User: The target is Putative ATP-dependent zinc protease domain-containing protein, possibly just one domain of it.

Target sequence: MVRVIIKPFEKVRLYGKKVIEIIAKIDTGAYRSSIDKELAEELELREVGEKGFRSSLGRERRKLVKLKFELAGKLIETEVSVADRSRMKYKMIVGRRDLKGFSVKID

Starting binder sequence: HVNLKKELKKFMKKQYKKIDKLVKGNKKQSKLLRKMVRELAKAMRNGEIDSEEDVGDVEKLLKKQVKKGKINKKEAKFILKFVKEYLKIIKKYQ

Modelled complex:
Amino acid sequence: MVRVIIKPFEKVRLYGKKVIEIIAKIDTGAYRSSIDKELAEELELREVGEKGFRSSLGRERRKLVKLKFELAGKLIETEVSVADRSRMKYKMIVGRRDLKGFSVKID
Amino acid sequence: HVNLKKELKKFMKKQYKKIDKLVKGNKKQSKLLRKMVRELAKAMRNGEIDSEEDVGDVEKLLKKQVKKGKINKKEAKFILKFVKEYLKIIKKYQ
């Protein structure tokens, strides 16, 4: 099976209420893809669940939304977590779950 | 999978010993820190803690526990390092 070669930062086309193109960070250190809260709201992405944990440290929860996006010519439908990335350069990261069939080339 | 489980189990045993030394035999504090690392390890295995954002959230929670006096700064630093190292082991098998 031939894998599609991608770089650590790639253009993605996000599909929701409207179509938005951004540069996403390809993050093999993350399992699940994540998108900025404001971007998820702009696209009006549908909430489909939560991820999080309760512990003796406290409770953490993040919304999960359904997202359809295109990366290097492949269409991906997945559940992504919503985070406040307002201070981050990249408003979306693409995690390992959504990188099946890709190889990341690092220079 | 079997190699990952074995390495994580071995890592946890080492961390429990480090906890005992860190708290200088305080059994109540040892029990608390062991519980915290077990809960965090489960969250990391389940993908609930897997990104730099998630590690940042853990750091914020640890700072709150220091302010509350439940753990001290050395213990918080240990737990944060534990999270980062645990995630490195998981990533090695991916």
């Amino acid at each position: 099976m031939v894998r599609v070669i991608i770089k650590p930062f790639e253009k993605v086309r996000l599909y929701g209420k409207k179509v938005i193109e951004i540069i996403a960070k390809i993050d093999t250190g993350a399992y699940r893809s994540s998108i900025d809260k404001e971007l998820a709201e702009e696209l009006e992405l549908r909430e489909v669940g939560e991820k999080g944990f309760r512990s003796s440290l406290g409770r953490e929860r993040r919304k999960l939304v359904k997202l359809k996006f295109e990366l290097a010519g492949k269409l991906i439908e997945t559940e992504v977590s919503v985070a406040d990335r307002s201070r981050m350069k990249y408003k979306m990261i693409v995690g390992r779950r959504d990188l099946k069939g890709f190889s990341v080339k690092i220079d | 999978h079997v190699n990952l489980k074995k390495e994580l189990k071995k890592f946890m045993k080492k961390q429990y010993k480090k906890i005992d030394k860190l708290v200088k035999g305080n059994k109540k504090q040892s029990k608390l820190l062991r519980k915290m690392v077990r809960e965090l390890a489960k969250a990391m295995r389940n993908g609930e803690i897997d990104s730099e954002e998630d590690v940042g959230d853990v750091e914020k929670l640890l700072k709150k526990q220091v302010k509350k006096g439940k753990i001290n700064k050395k213990e918080a630093k240990f737990i944060l390092k534990f999270v980062k190292e645990y995630l490195k082991i998981i990533k090695k098998y991916q």

Expert: All structures and binding effects discussed here are computational predictions, with no experimental measurements behind them.

User: What happens when the binder takes E39D, D50E and D54S together?

Expert: E39 hydrogen-bonds to target S56, D50 to the backbone of target Y31 and R32, and D54 forms salt bridges with target K51 and R62. Predicted binding is weaker, and no reliable pose emerges. Changing the reach or charge of these acids may break their pairings, but their effects cannot be separated. The starting binder remains the template, the best design so far.

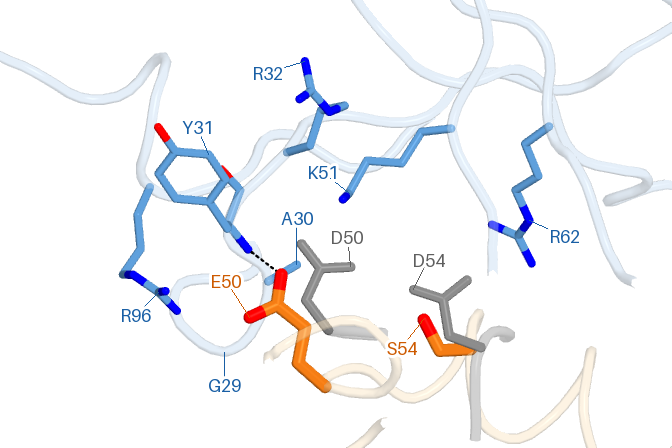
D50E and D54S near target Y31, K51 and R62, with old side chains gray, new ones orange and target residues blue. Dashes in these pictures mark polar contacts in a single prediction; the discussion ignores those that don't recur across predictions.

User: What about D50Y alone?

Expert: Besides its backbone hydrogen bonds, this loop aspartate touches target A30 and Y31 and pairs with K51. The mutation is predicted to destabilize the complex, again leaving the pose uncertain. The site probably suits a small hydrogen-bond acceptor better than a bulky ring.

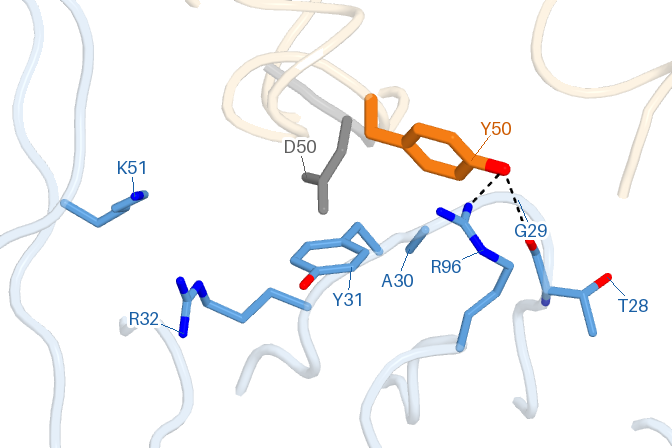
D50Y beside target A30, Y31, R32 and K51.

User: In helix 3, E53 rests against target A83 and forms a salt bridge with R85. How does E53D fare?

Expert: Predicted binding is stronger, and this design becomes the template. D53 keeps those contacts and adds a hydrogen bond to target S34, while binder E52 also pairs with R85. The shorter acid seems to fit well enough to offset lost bonds from binder G47 and D50 to target K51, and from D50 to R32.

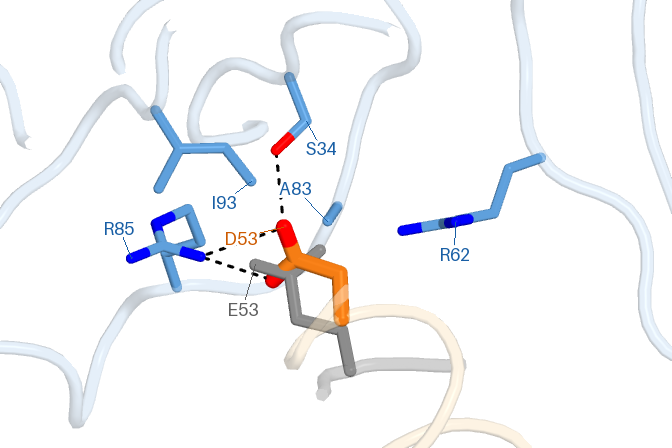
E53D among target S34, A83 and R85.

User: Q65 touches target L57 and hydrogen-bonds to its backbone. What does Q65H do?

Expert: It is predicted to destabilize the complex. H65 still touches L57, but its hydrogen bond moves to the backbone of target S56. Glutamine's flexible amide may meet this loop at a better angle than a rigid ring can.

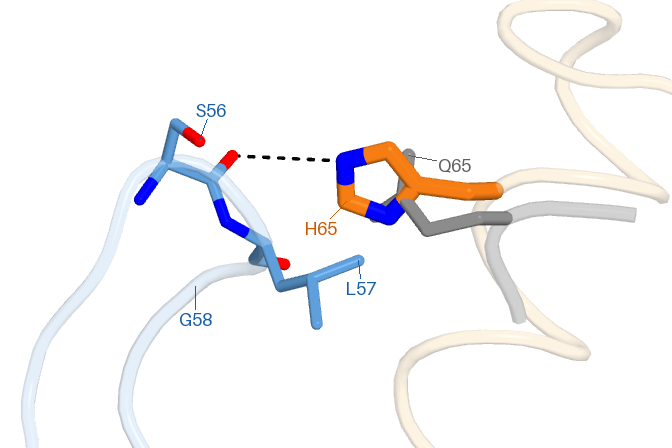
Q65H next to target S56, L57 and G58.

User: Next come M36H and K91R. M36 lies against target L57, and K91 against target G29.

Expert: Predicted binding is much stronger, so both mutations enter the template. H36 retains the L57 contact and hydrogen-bonds to target S56, while R91 stays against G29. Binder K35 now touches S56 and binder D57 touches target F53, though E39 gives up one bond to S56. Histidine plausibly suits a loop that is both polar and hydrophobic, but neither mutation appears alone, so the credit is shared.

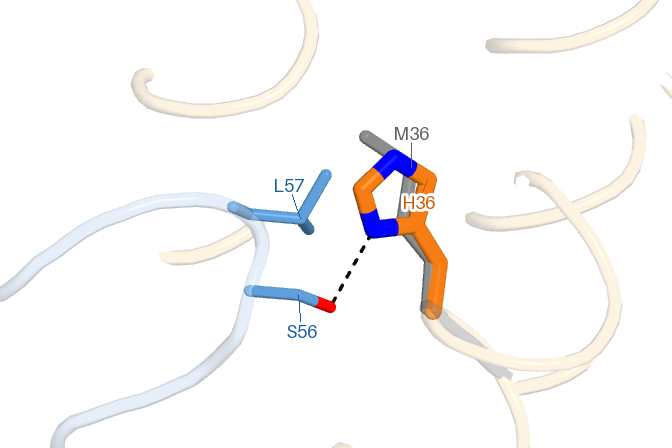
M36H beside target S56 and L57.

User: And L61Q, where the leucine nestles against target F53, L57, G58 and E60?

Expert: The complex is predicted to be greatly destabilized. Q61 gains a hydrogen bond to E60 but loses F53. That bond probably cannot repay the cost of putting a polar amide between hydrophobic side chains.

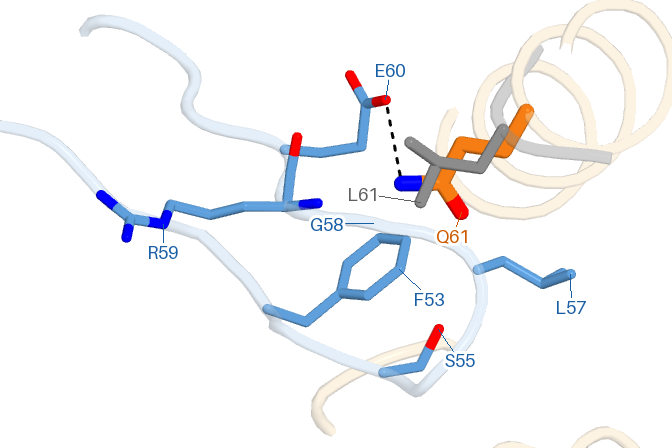
L61Q among target F53, L57, G58 and E60.

User: How about E48D, S51N and D57W?

Expert: E48 only grazes target K51, G52 and F53, and S51 grazes target A30 and I93. D57 touches target F53 and E60 and forms a salt bridge with R62. Predicted binding is far weaker. D48 settles against F53, N51 against A30 and I93, and W57 spreads from K51 to R62. The extra packing may not make up for the lost salt bridge or binder V58's lost contact with F53, though no single mutation can be blamed.

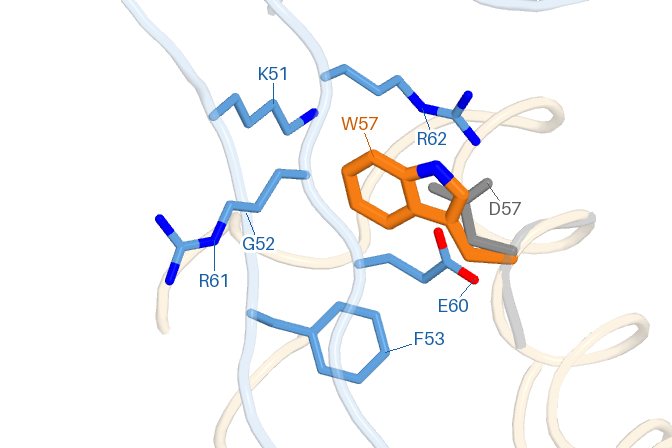
D57W near target K51, F53, E60 and R62.

User: What if L61Y is paired with R91S? L61 sits by target F53 and L57, and R91 by target G29.

Expert: The pair is predicted to destabilize the complex severely, and the binder has no dependable placement. Tyrosine may be too large and polar for the leucine's site, although shortening R91 could also matter.

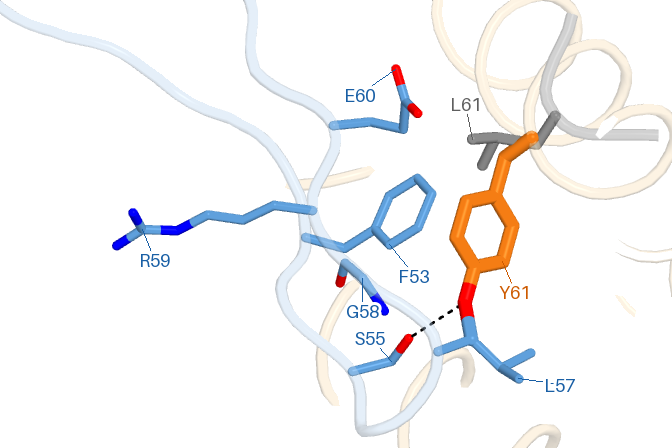
L61Y near target F53, L57 and E60.

User: Another design combines K35E, I49F and L61A. K35 touches target S56, while I49 and L61 both touch target F53.

Expert: Here predicted binding is much weaker. E35 and F49 keep their partners, but A61 no longer reaches F53 or target G58. Binder D50 also shifts from target A30 toward a salt bridge with R32. Alanine likely leaves the hydrophobic site underfilled, with the other mutations' share unknown.

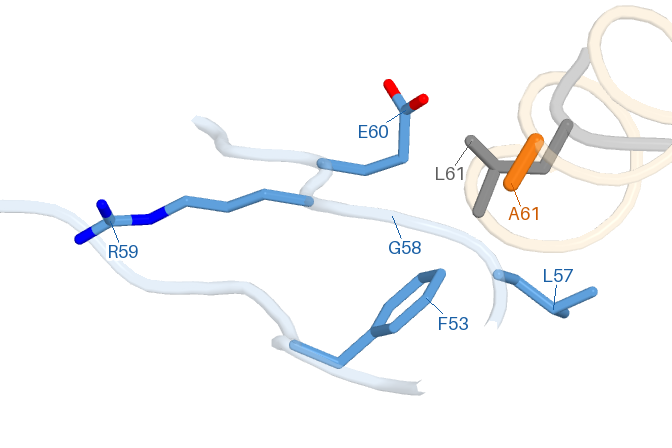
L61A facing target F53, L57 and E60.

User: Q29, in helix 2, has no lasting contact with the target. What does Q29R do?

Expert: Predicted binding is essentially unchanged, and the template keeps Q29. R29 finds no partner either, which probably explains the result. Elsewhere, binder K64 pairs with target E60, while hydrogen bonds to target R62 and R96 disappear.

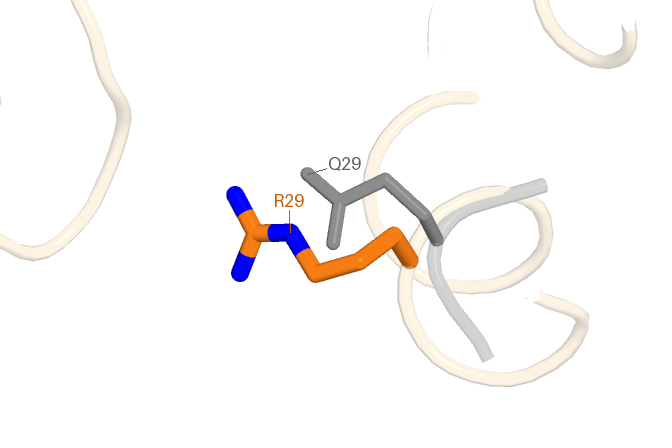
Q29R, with no target residue close enough to be drawn.

User: And I49E with D54E? I49 leans on target F53, and D54 pairs with target K51.

Expert: Together they are predicted to destabilize the complex greatly. E49 leaves F53 and merely brushes target Y31, R32 and K51, while E54 has no steady partner. Binder L40 and A43 move against F53, but D50 loses its bond to Y31. Giving up both a hydrophobic contact and a salt bridge probably unsettles this region.

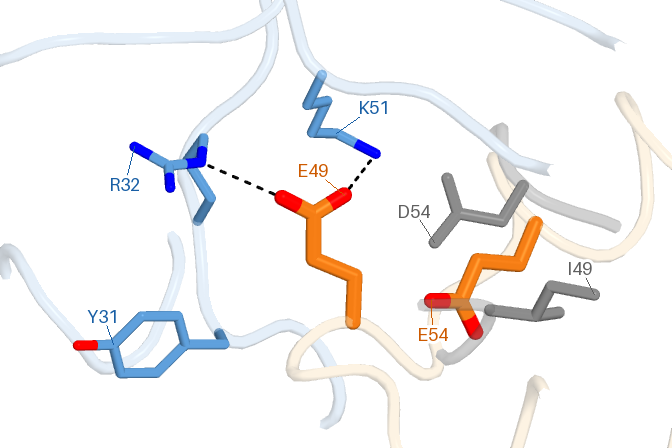
I49E and D54E near target Y31, R32 and K51, with the old binder laid onto the new pose.

User: E39 hydrogen-bonds to the backbone of target S56, and D50 to that of target Y31. What follows from E39A with D50P?

Expert: Predicted binding is far weaker, with no trustworthy pose. Neither new side chain can accept a hydrogen bond, and proline may also distort the binder's loop. Either change could be responsible.

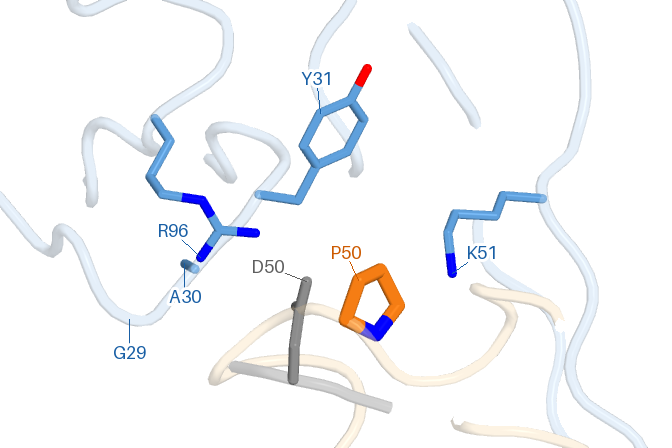
D50P beside target G29, A30 and Y31.

User: What about K35S, given that K35 lies along target S56?

Expert: It is predicted to destabilize the complex. S35 hardly reaches S56, and binder Q94 loses its hydrogen bond to target R96. Lysine's long side chain probably supplies packing that serine cannot.

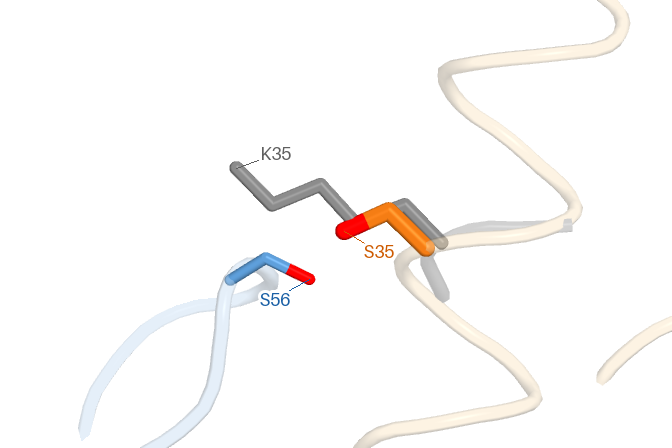
K35S next to target S56.

User: K24, A43 and I71 have no steady target contacts. How do K24G, A43N and I71L fare together?

Expert: They are predicted to stabilize the complex, and all are carried into the template. N43 hydrogen-bonds to the backbone of target R54, L71 skims target L57, and G24 makes no lasting contact. An amide meeting a strand's backbone is a plausible source of the gain, but A43N is not tested alone.

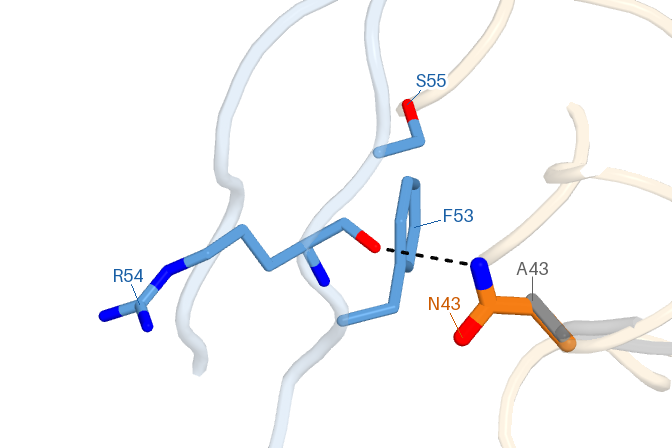
A43N alongside target F53, R54 and S55.

User: Now K35H with L61F, again replacing the lysine at target S56 and the leucine at target F53 and L57?

Expert: Predicted binding is much weaker. H35 only brushes S56, while F61 keeps all the leucine's partners. Binder L40 trades L57 for F53, and binder H36 and D57 lose packing against S56 and F53, respectively. The larger ring may displace its neighbours, suggesting that shape matters along with hydrophobicity, though K35H may contribute too.

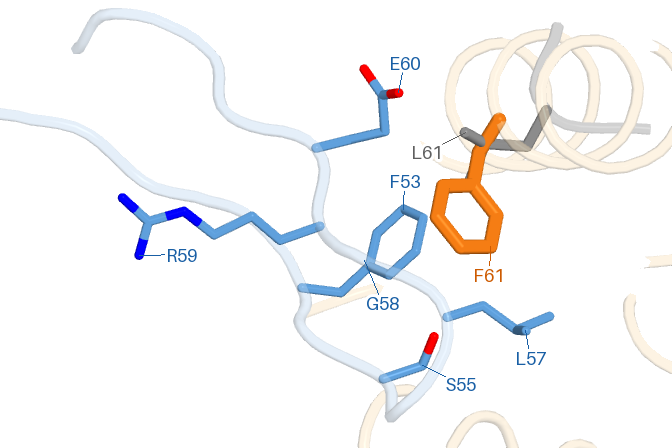
L61F among target F53, L57, G58 and E60.

User: What do E39P, Q65N and Q94S do?

Expert: E39 and Q65 hydrogen-bond to the backbone of target S56 and L57, respectively, while Q94 lightly touches target T28, G29 and R96. A large destabilization of the complex is predicted. P39 touches target S55 but loses the hydrogen bond, N65 keeps its bond, and S94 just grazes R96. Binder L40 and L62 both lose L57. Proline may distort helix 2, though its effect is not isolated.

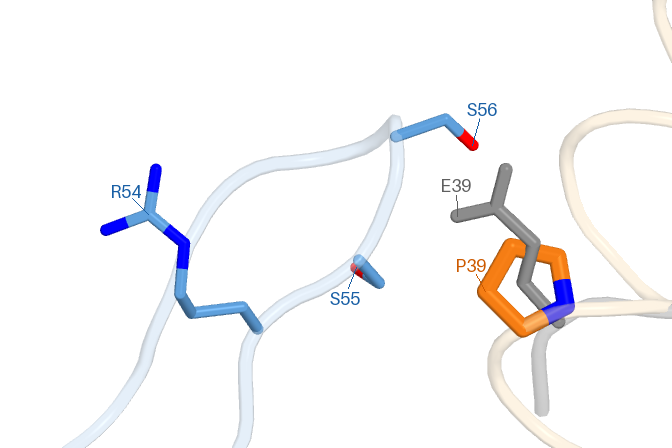
E39P near target R54, S55 and S56.

User: And L40A, E52V and D53P?

Expert: L40 touches target L57, E52 pairs with target K25 and R85, and D53 bonds to target S34 and R85. With these mutations, predicted binding is far weaker. A40 and V52 lose steady contact, and P53 retains only its contact with target A83 and its backbone bond to R62. Removing both acids from this basic patch is probably costly, as may be trimming the leucine.

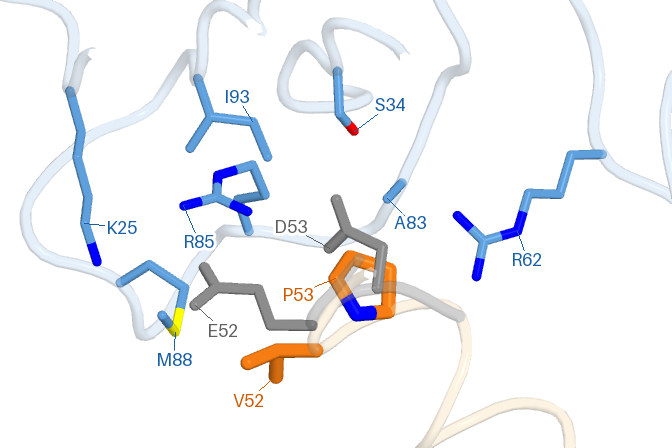
D53P and E52V near target K25, S34, A83 and R85.

User: Which design is best overall?

Expert: It is the one carrying K24G, M36H, A43N, E53D, I71L and K91R. Its predicted binding is much stronger than the starting binder's, and its interface is modelled with confidence.

Final binder sequence: HVNLKKELKKFMKKQYKKIDKLVGGNKKQSKLLRKHVRELAKNMRNGEIDSEDDVGDVEKLLKKQVKKGKLNKKEAKFILKFVKEYLKIIRKYQ

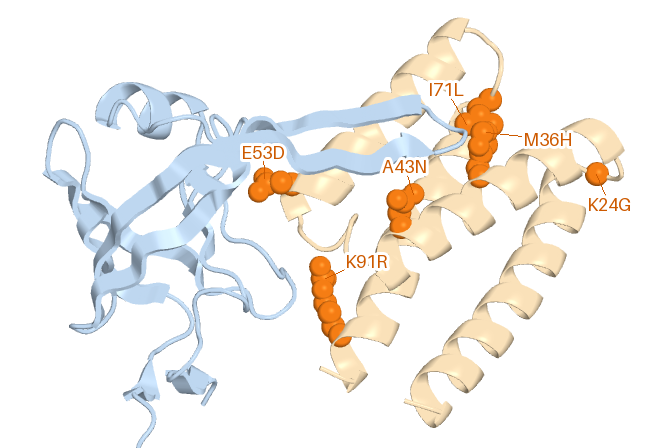
The whole final complex, with the target pale blue, the binder pale orange and side chains that differ from the start as orange spheres.

User: So what does this target want from a binder?

Expert: The predictions favor aliphatic side chains around target F53 and L57, supplied by binder L40, I49, V58, L61 and L62. Leucine looks best at 61, since designs with polar, smaller or aromatic replacements all fare much worse, although only L61Q is tested alone.

Along target R54 to L57, they favor hydrogen bonds from binder H36, E39, N43 and Q65, with K35 long enough to rest against S56. The support for H36 and N43 comes from combined mutations, as does that for R91 at target G29.

They also favor acids facing the target's basic residues: binder E52 at K25 and R85, D53 at R85 and S34, D54 at K51, and D57 at R62. Length matters, with aspartate preferred over glutamate at 53, and the small D50 appears suited to the backbone of target Y31.

The predictions argue against bulky rings at binder 50, 57 and 61, prolines at 39, 50 and 53, and a charge at 49, though most of these are seen only alongside other mutations.